Researcher: How does a small protein grip a helix where a few greasy side chains sit among many charged ones? That is the problem posed by this site on a GPW/gp25 family protein from Campylobacterales. The binder is an 84-residue minibinder.

Target sequence: MTLAARIIRILTTKLGERVGMPTYGSELYKLRDRALTPETRLLFTKYCKEAIERWEDVSVSSAKIKSFDAKSGKFSFLITLDDGETIEGAA

Starting binder: SSAINLRDENGNPYVLVLDEDDKLVIKKASDYPSGSPAIDELSITDSDLTQIVSAYFDNRDKEDSKTVTLSSGSKVTIEFDKDD

Co-folded model of the target and the binder:
């Protein structure tokens, strides 16, 4: 499984959802009902950095929300790693 | 409300913000909204940045300020804007 696929899986998994691995996943689900404000963007970046850096030996340079789909409740995002690799997905 | 106001142990003012590339950075308050990151001056790690953000949201409605001890052992103080 590629690094990009592993990162997307971490971000799309709710903390506690994976049996036997309570710290696997992210807290992005907590942002689902919030307006897309500067504060929500700060929290998105925090949650992405914490989740990815806990489980992968990489550093996250930025985590950008590209859009929010209110119908699906998912964020479209762009993760940029310190080495310049980018990961796009939805969570 | 898009910037978290900080002071170092000497009272020098900084902000923690997302820059134009959505990177989480600390800048001198005098250089905000532009200017170079001040991370090297404060010896800030990635875990320090997320710790400060967490402390901001956990405490902003409870206190006028909150002191965070960085991984280096140095301290920064979050100063809350009462208008937020």
């Amino acid at each position: 499984m590629t690094l990009a696929a592993r990162i997307i899986r971490i971000l799309t998994t709710k903390l506690g959802e994976r049996v036997g691995m309570p710290t696997y996943g992210s807290e992005l689900y907590k942002l689902r009902d919030r307006a897309l404000t500067p504060e929500t963007r700060l929290l998105f970046t925090k949650y992405c950095k914490e989740a990815i850096e806990r489980w992968e030996d990489v550093s996250v340079s930025s985590a950008k929300i590209k859009s929010f789909d209110a119908k699906s409740g998912k964020f479209s995002f762009l993760i940029t790693l310190d080495d310049g690799e980018t990961i796009e997905g939805a969570a | 409300s898009s910037a978290i106001n900080l002071r170092d142990e000497n009272g020098n003012p900084y902000v923690l913000v997302l820059d134009e590339d959505d990177k989480l950075v600390i800048k001198k308050a005098s250089d905000y909204p532009s200017g170079s990151p001040a991370i090297d001056e404060l010896s800030i790690t990635d875990s320090d940045l997320t710790q400060i953000v967490s402390a901001y949201f956990d405490n902003r409605d409870k206190e006028d300020s909150k002191t965070v001890t960085l991984s280096s052992g140095s301290k920064v103080t979050i100063e809350f804007d009462k208008d937020d």

Modeller: It has to cover the hydrocarbon while giving the charges polar company. All structures and binding effects here come from computation, not measurement. Each mutant alters the binder and is compared with the working design, the best so far.

Researcher: Do Ser2 to Thr, Ile4 to Met, Asp21 to Gln and Leu24 to Phe together compromise binding relative to the starting design?

Modeller: Yes, severely, by prediction. Originally, Ser2, Ile4 and Leu24 rest against the target's Pro38, Leu42 and Thr45 respectively, while Asp21 grazes its Ser62. The mutant has no reliable pose, and no single replacement can be blamed.

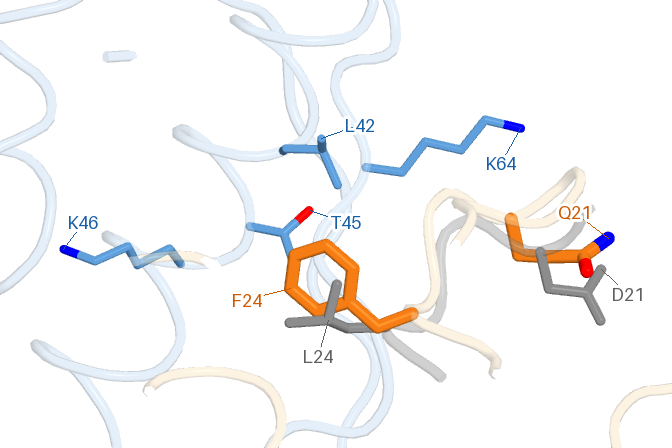
Leu24 to Phe and Asp21 to Gln near target Leu42, Thr45, Lys46 and Lys64, with old side chains gray, new ones orange and target residues blue. Each close-up shows one of several predicted models, with close polar atoms joined by dashes; the description keeps to bonds found in a majority of the models.

Researcher: If the working design acquires Asp46 to Tyr, in its second helix, which way would binding move?

Modeller: Far downward, most likely. Aspartate forms a salt bridge with target Lys49. Tyrosine still leans on that lysine but loses the charge pairing, and new contacts elsewhere do not compensate. A bulky ring may suit this charged spot poorly.

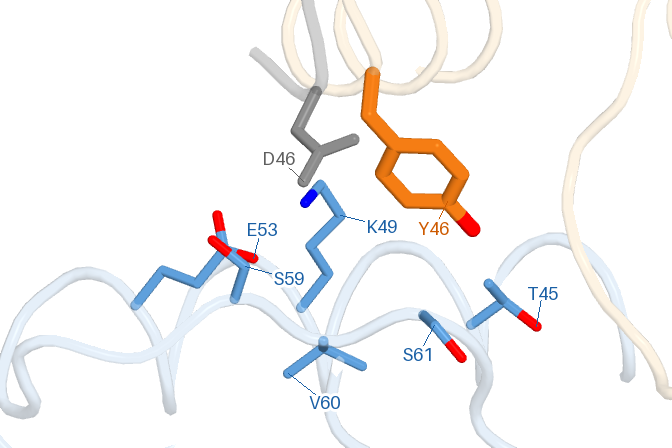
Asp46 to Tyr, with target Thr45, Lys49 and Glu53.

Researcher: In what direction, if any, would Leu24 to Ser move binding?

Modeller: Sharply downward, the prediction says. Leucine, on the third strand, lies against target Thr45; with serine, no dependable pose emerges. Losing that hydrocarbon plausibly weakens the interface or the binder's own fold.

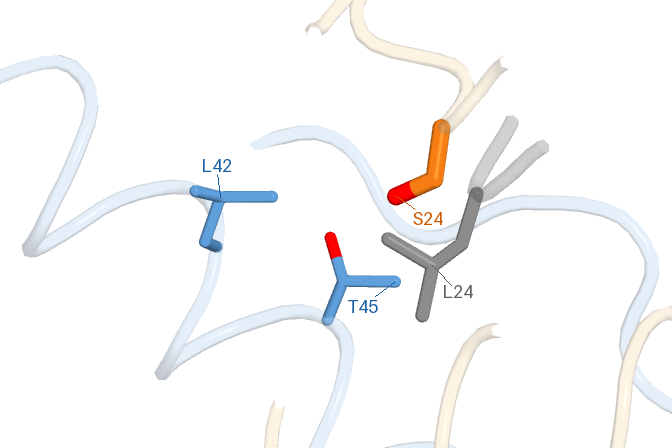
Leu24 to Ser, with target Leu42 and Thr45.

Researcher: Predict the outcome of Ser47 to Lys on complex formation.

Modeller: Complex formation is predicted to be favoured, so Lys47 joins the working design. Neither residue at this second-helix position touches the target steadily, leaving the gain unexplained by contacts.

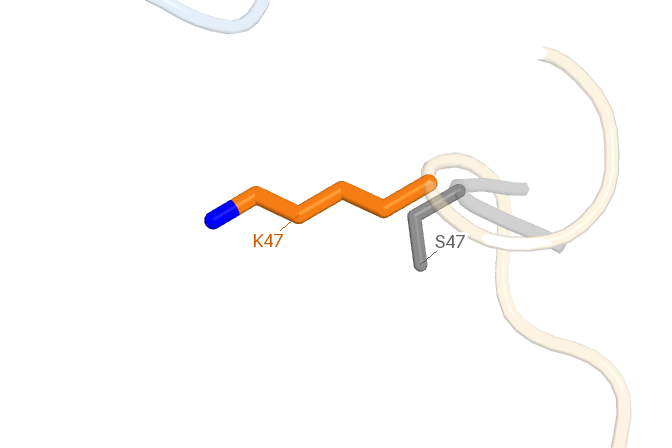
Ser47 to Lys, with no target residue close enough to draw.

Researcher: Does Glu79 to Asp compromise binding?

Modeller: No, it is predicted to match the working design. It shortens a fifth-strand side chain and keeps the charge, with no lasting target contact either way. Glu79 stays.

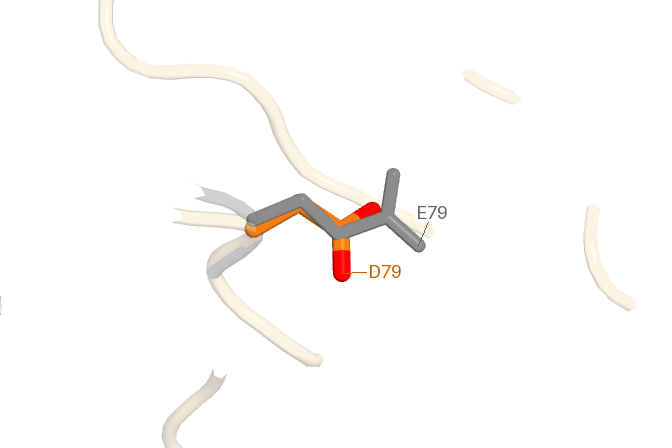
Glu79 to Asp, with no target residue within drawing range.

Researcher: Suppose the working design acquires Ser2 to Val. Where does binding go?

Modeller: Upward, most likely, and Val2 is carried forward. Serine, in the loop at the chain's start, packs only against target Pro38. Valine also reaches the target's Glu39 and Leu42, so its branched hydrocarbon probably covers more of the greasy patch.

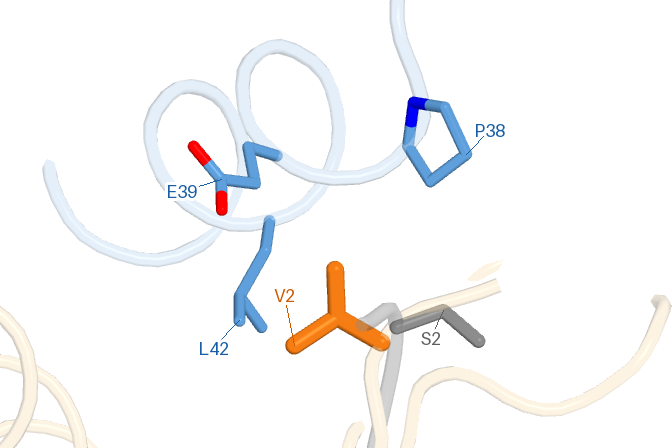
Ser2 to Val, with target Pro38, Glu39 and Leu42.

Researcher: In what direction would Leu18 to Val, Asp22 to Asn, Asp46 to Leu and Phe57 to Tyr jointly move binding?

Modeller: Steeply downward, as modelled, with no trustworthy pose. In the working design, second-strand Leu18 covers target Arg41, Leu42 and Thr45, and Phe57 covers target Glu39, Leu42 and Leu43. Asp22 meets the target's Lys64, and Asp46 pairs with its Lys49. Two hydrophobic contacts and two charges change together, so the cause cannot be isolated.

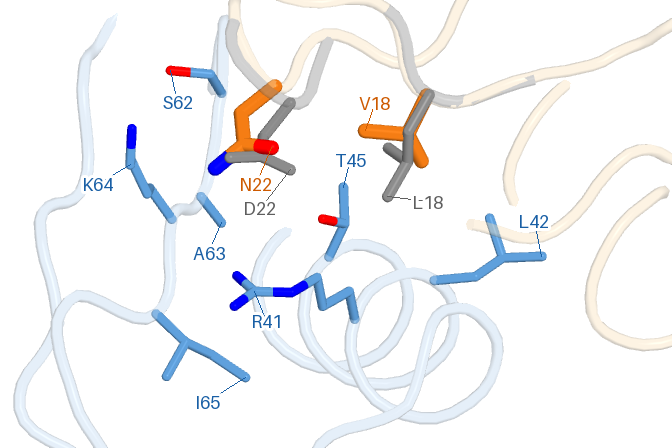
Asp22 to Asn and Leu18 to Val laid onto the earlier pose, with target Arg41, Leu42, Thr45 and Lys64.

Researcher: What do you predict for complex formation with Leu18 to Ile, Asp22 to Ser, Lys23 to Arg and Ser54 to Pro?

Modeller: It is predicted to be strongly disfavoured, and the binder shifts. Ile18 keeps target Arg41 and Leu42 but loses Thr45. Ser22 trades target Lys64 for hydrogen bonds to Arg41 and the Ile65 backbone, while Arg23 brushes target Lys64 instead of Ser61 and Ser62. Pro54 packs against the target but loses serine's hydrogen bonds to its Lys46 and Glu50. Val2 also leaves target Pro38. Proline may distort the second helix, though any of the four could contribute.

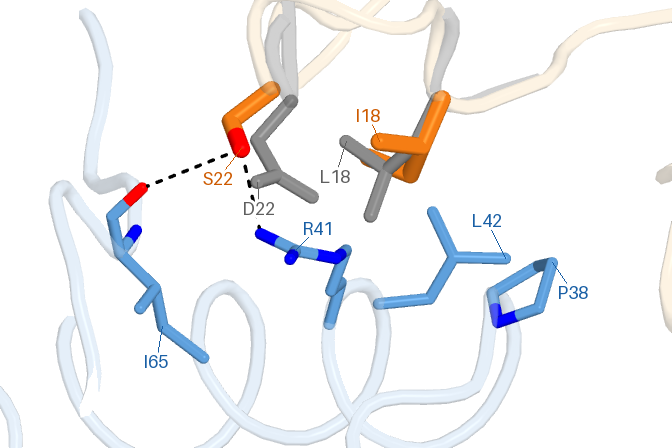
Leu18 to Ile and Asp22 to Ser, with the old binder laid onto the new pose, near target Pro38, Arg41, Leu42 and Ile65.

Researcher: Does Asp46 to Ser compromise binding?

Modeller: No, the prediction is a match, and Asp46 remains for now. Aspartate pairs with target Lys49 but sits near the like charge of target Glu53. Serine hydrogen-bonds to both, perhaps offsetting the lost salt bridge by removing repulsion.

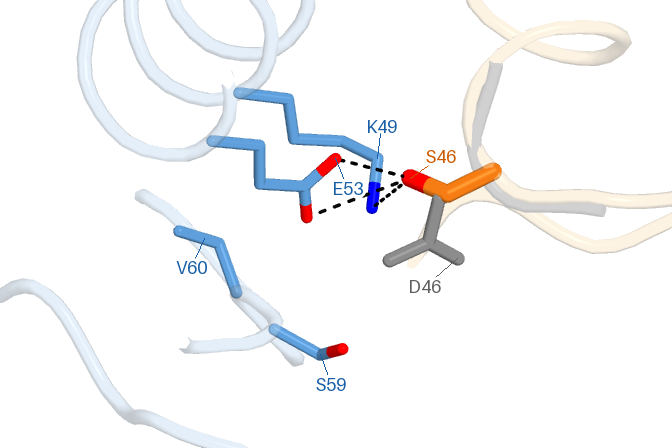
Asp46 to Ser, with target Lys49, Glu53, Ser59 and Val60.

Researcher: If the working design acquires Ala29 to Lys, which way would binding move?

Modeller: Probably nowhere. This loop position has no steady target contact with either side chain, so the added charge apparently finds no partner. Ala29 stays.

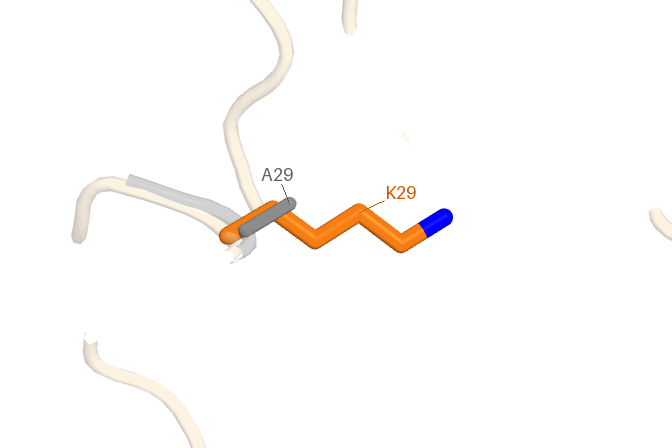
Ala29 to Lys, with no target residue near enough to show.

Researcher: In what direction, if any, would Asp46 to Glu move binding?

Modeller: Downward, by prediction. Glutamate keeps the salt bridge to target Lys49 but loses aspartate's packing against that residue and Glu53. Since serine is tolerated and tyrosine is not, a short polar side chain seems to matter more than charge.

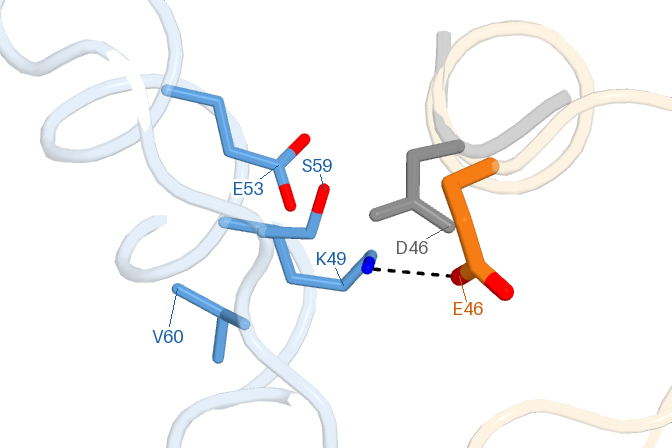
Asp46 to Glu, with target Lys49, Glu53, Ser59 and Val60.

Researcher: Predict the effect of Asp21 to Met on complex formation.

Modeller: It is predicted to be unaffected, so Asp21 stays. Both side chains only skim target Ser62 from a loop, which probably gives methionine little to bury itself against.

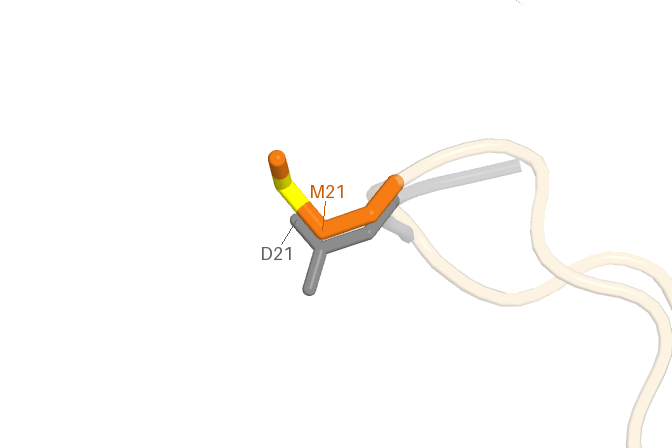
Asp21 to Met, with no target residue close enough to draw.

Researcher: Do Ala3 to Lys, Ile39 to Gln, Asp46 to Ser and Asp84 to Asn together compromise binding?

Modeller: No, they are a predicted improvement, and all four enter the working design. Ser46 again swaps the salt bridge for hydrogen bonds to target Lys49 and Glu53. Loop positions 3 and 84 and first-helix position 39 make no steady target contact before or after. Ser46 alone was neutral, so contacts do not explain the gain, and no one replacement earns the credit.

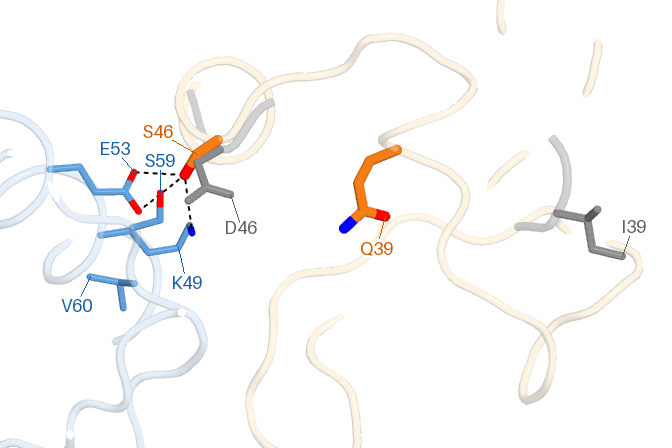
Asp46 to Ser and Ile39 to Gln, with target Lys49, Glu53, Ser59 and Val60.

Researcher: Were this design to acquire Asp22 to Lys, where would binding move?

Modeller: Probably nowhere; Asp22 is retained. On the third strand, aspartate now forms a salt bridge with target Lys64. Lysine keeps only the packing and brings a like charge near target Arg41. Tolerance of that reversal suggests the bridge contributes little.

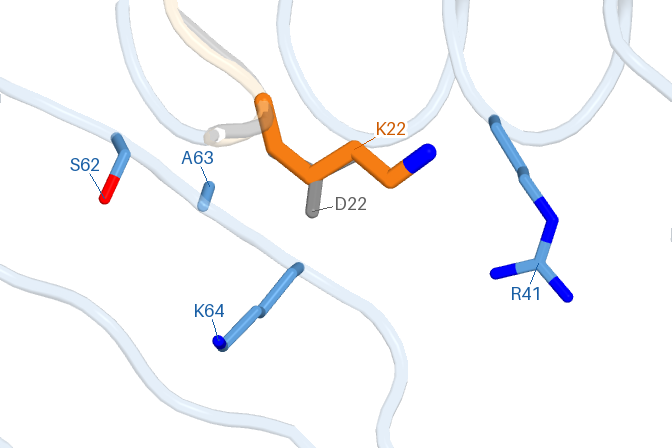
Asp22 to Lys, with target Arg41, Ser62, Ala63 and Lys64.

Researcher: In what direction, if any, would Ser54 to Ala move binding?

Modeller: It is expected to stay put, and Ser54 remains. Serine hydrogen-bonds to target Lys46, which alanine hardly reaches. The bond may be worth little, or alanine's preference for helices may compensate.

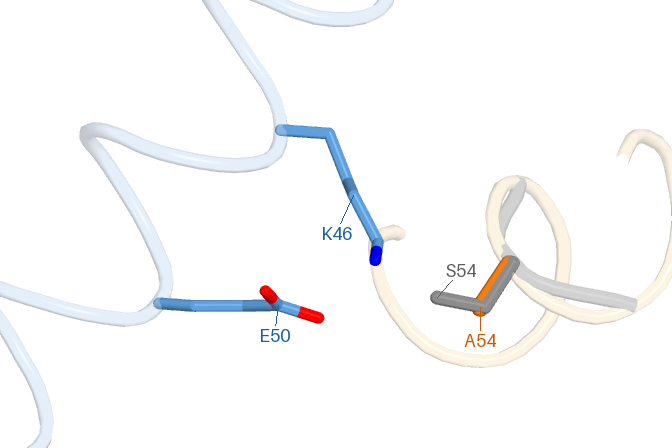
Ser54 to Ala, with target Lys46 and Glu50.

Researcher: Predict the outcome of Ser43 to Lys on complex formation.

Modeller: No real change is predicted, so Ser43 stays. Neither side chain in this loop engages the target consistently. Unlike at position 47, adding lysine brings no benefit.

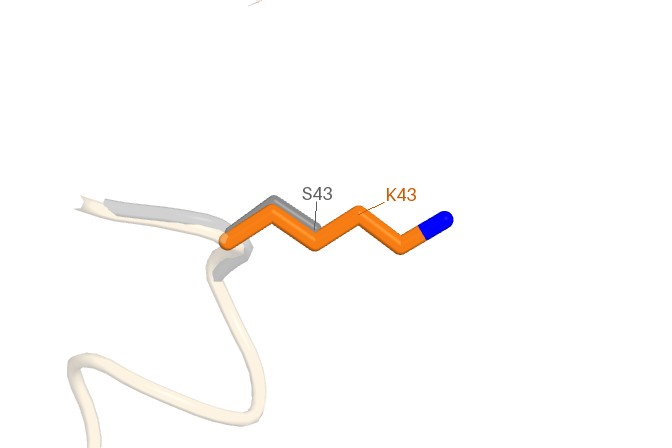
Ser43 to Lys, with no target residue within drawing range.

Researcher: Does Arg60 to His compromise binding?

Modeller: No, it is predicted to match, and Arg60 is kept. Arginine reaches from a loop to form a salt bridge with target Glu39; the shorter histidine makes no steady contact. Water may compete well enough for these charges that pairing them gains little.

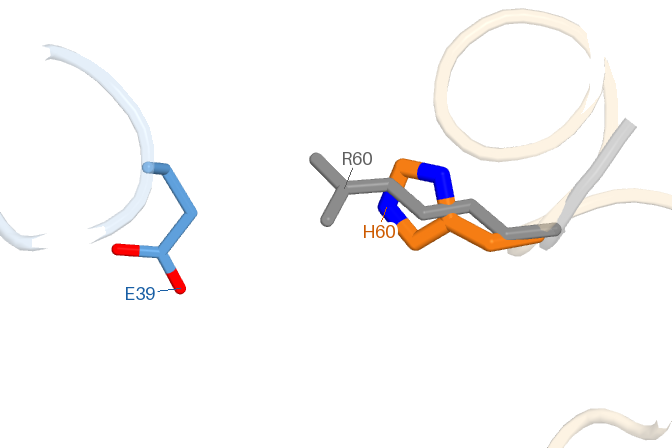
Arg60 to His, with target Glu39.

Researcher: If the working design acquires Leu24 to Phe alone, which way would binding move?

Modeller: Downward, most likely. Leucine now rests on target Lys49, whereas phenylalanine touches the target's Leu42, Thr45 and Lys46 as well. More contact need not mean a better fit: the ring may crowd the interface. Taken with the serine result, this suggests a medium-sized hydrophobic side chain suits the position.

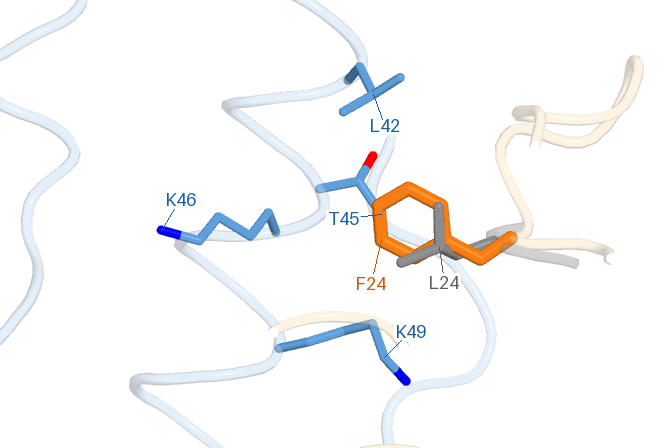
Leu24 to Phe, with target Leu42, Thr45, Lys46 and Lys49.

Researcher: In what direction, if any, would Phe57 to Leu move binding?

Modeller: Downward, as computed. From the second helix, phenylalanine spans target Glu39, Leu42 and Leu43. Leucine keeps only Leu43 of these and picks up target Lys46. Binder Thr50 also loses packing on target Lys46 and Lys49, and Ser54 trades its hydrogen bond for packing. The broad ring probably both covers the patch and seats the helix.

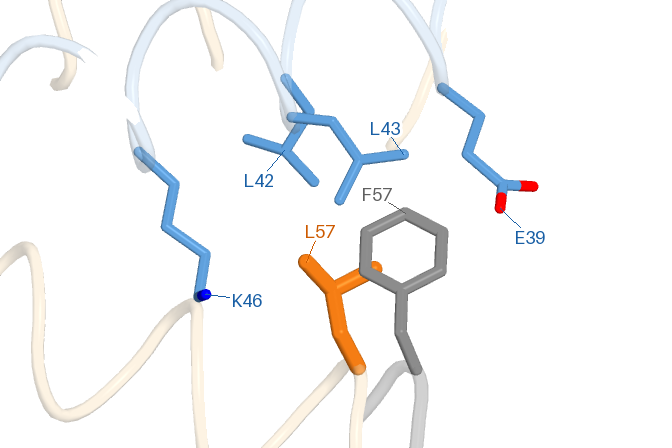
Phe57 to Leu, with target Glu39, Leu42, Leu43 and Lys46.

Researcher: Which design is best overall?

Modeller: The one carrying Val2, Lys3, Gln39, Ser46, Lys47 and Asn84. It is predicted to bind far better than the start, with a confidently modelled interface.

Final binder: SVKINLRDENGNPYVLVLDEDDKLVIKKASDYPSGSPAQDELSITSKDLTQIVSAYFDNRDKEDSKTVTLSSGSKVTIEFDKDN

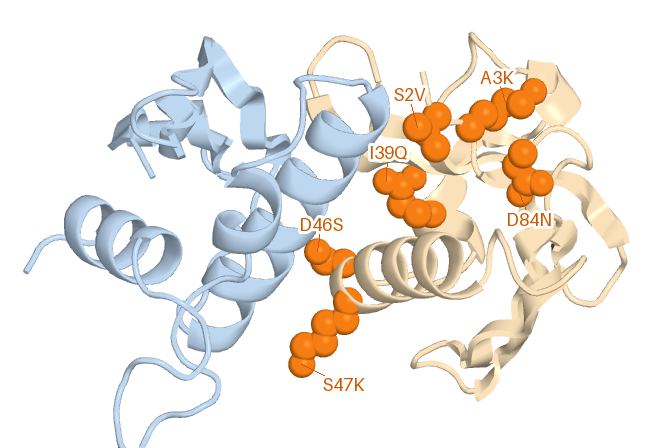
The final complex, with the target pale blue, the binder pale orange and side chains that differ from the start as orange spheres.

Researcher: So what does this target want from a binder?

Modeller: The predictions favour hydrophobic cover around the target's Pro38, Leu42 and Leu43: valine at binder position 2 and phenylalanine at 57. Leu18 and Val53 also meet target Leu42, and Thr50 lies against its Lys46, Lys49 and Glu50, though none of these is tested alone. Binder position 24 favours leucine, and position 46 a short polar side chain, serine or aspartate, facing target Lys49 and Glu53. The polar contacts from binder positions 22, 54 and 60 each look dispensable, and some gains arise away from the interface without an evident reason.

The predictions argue against serine or phenylalanine at binder position 24, glutamate or tyrosine at 46, and leucine at 57. Here, side-chain size and fit appear to count for more than salt bridges.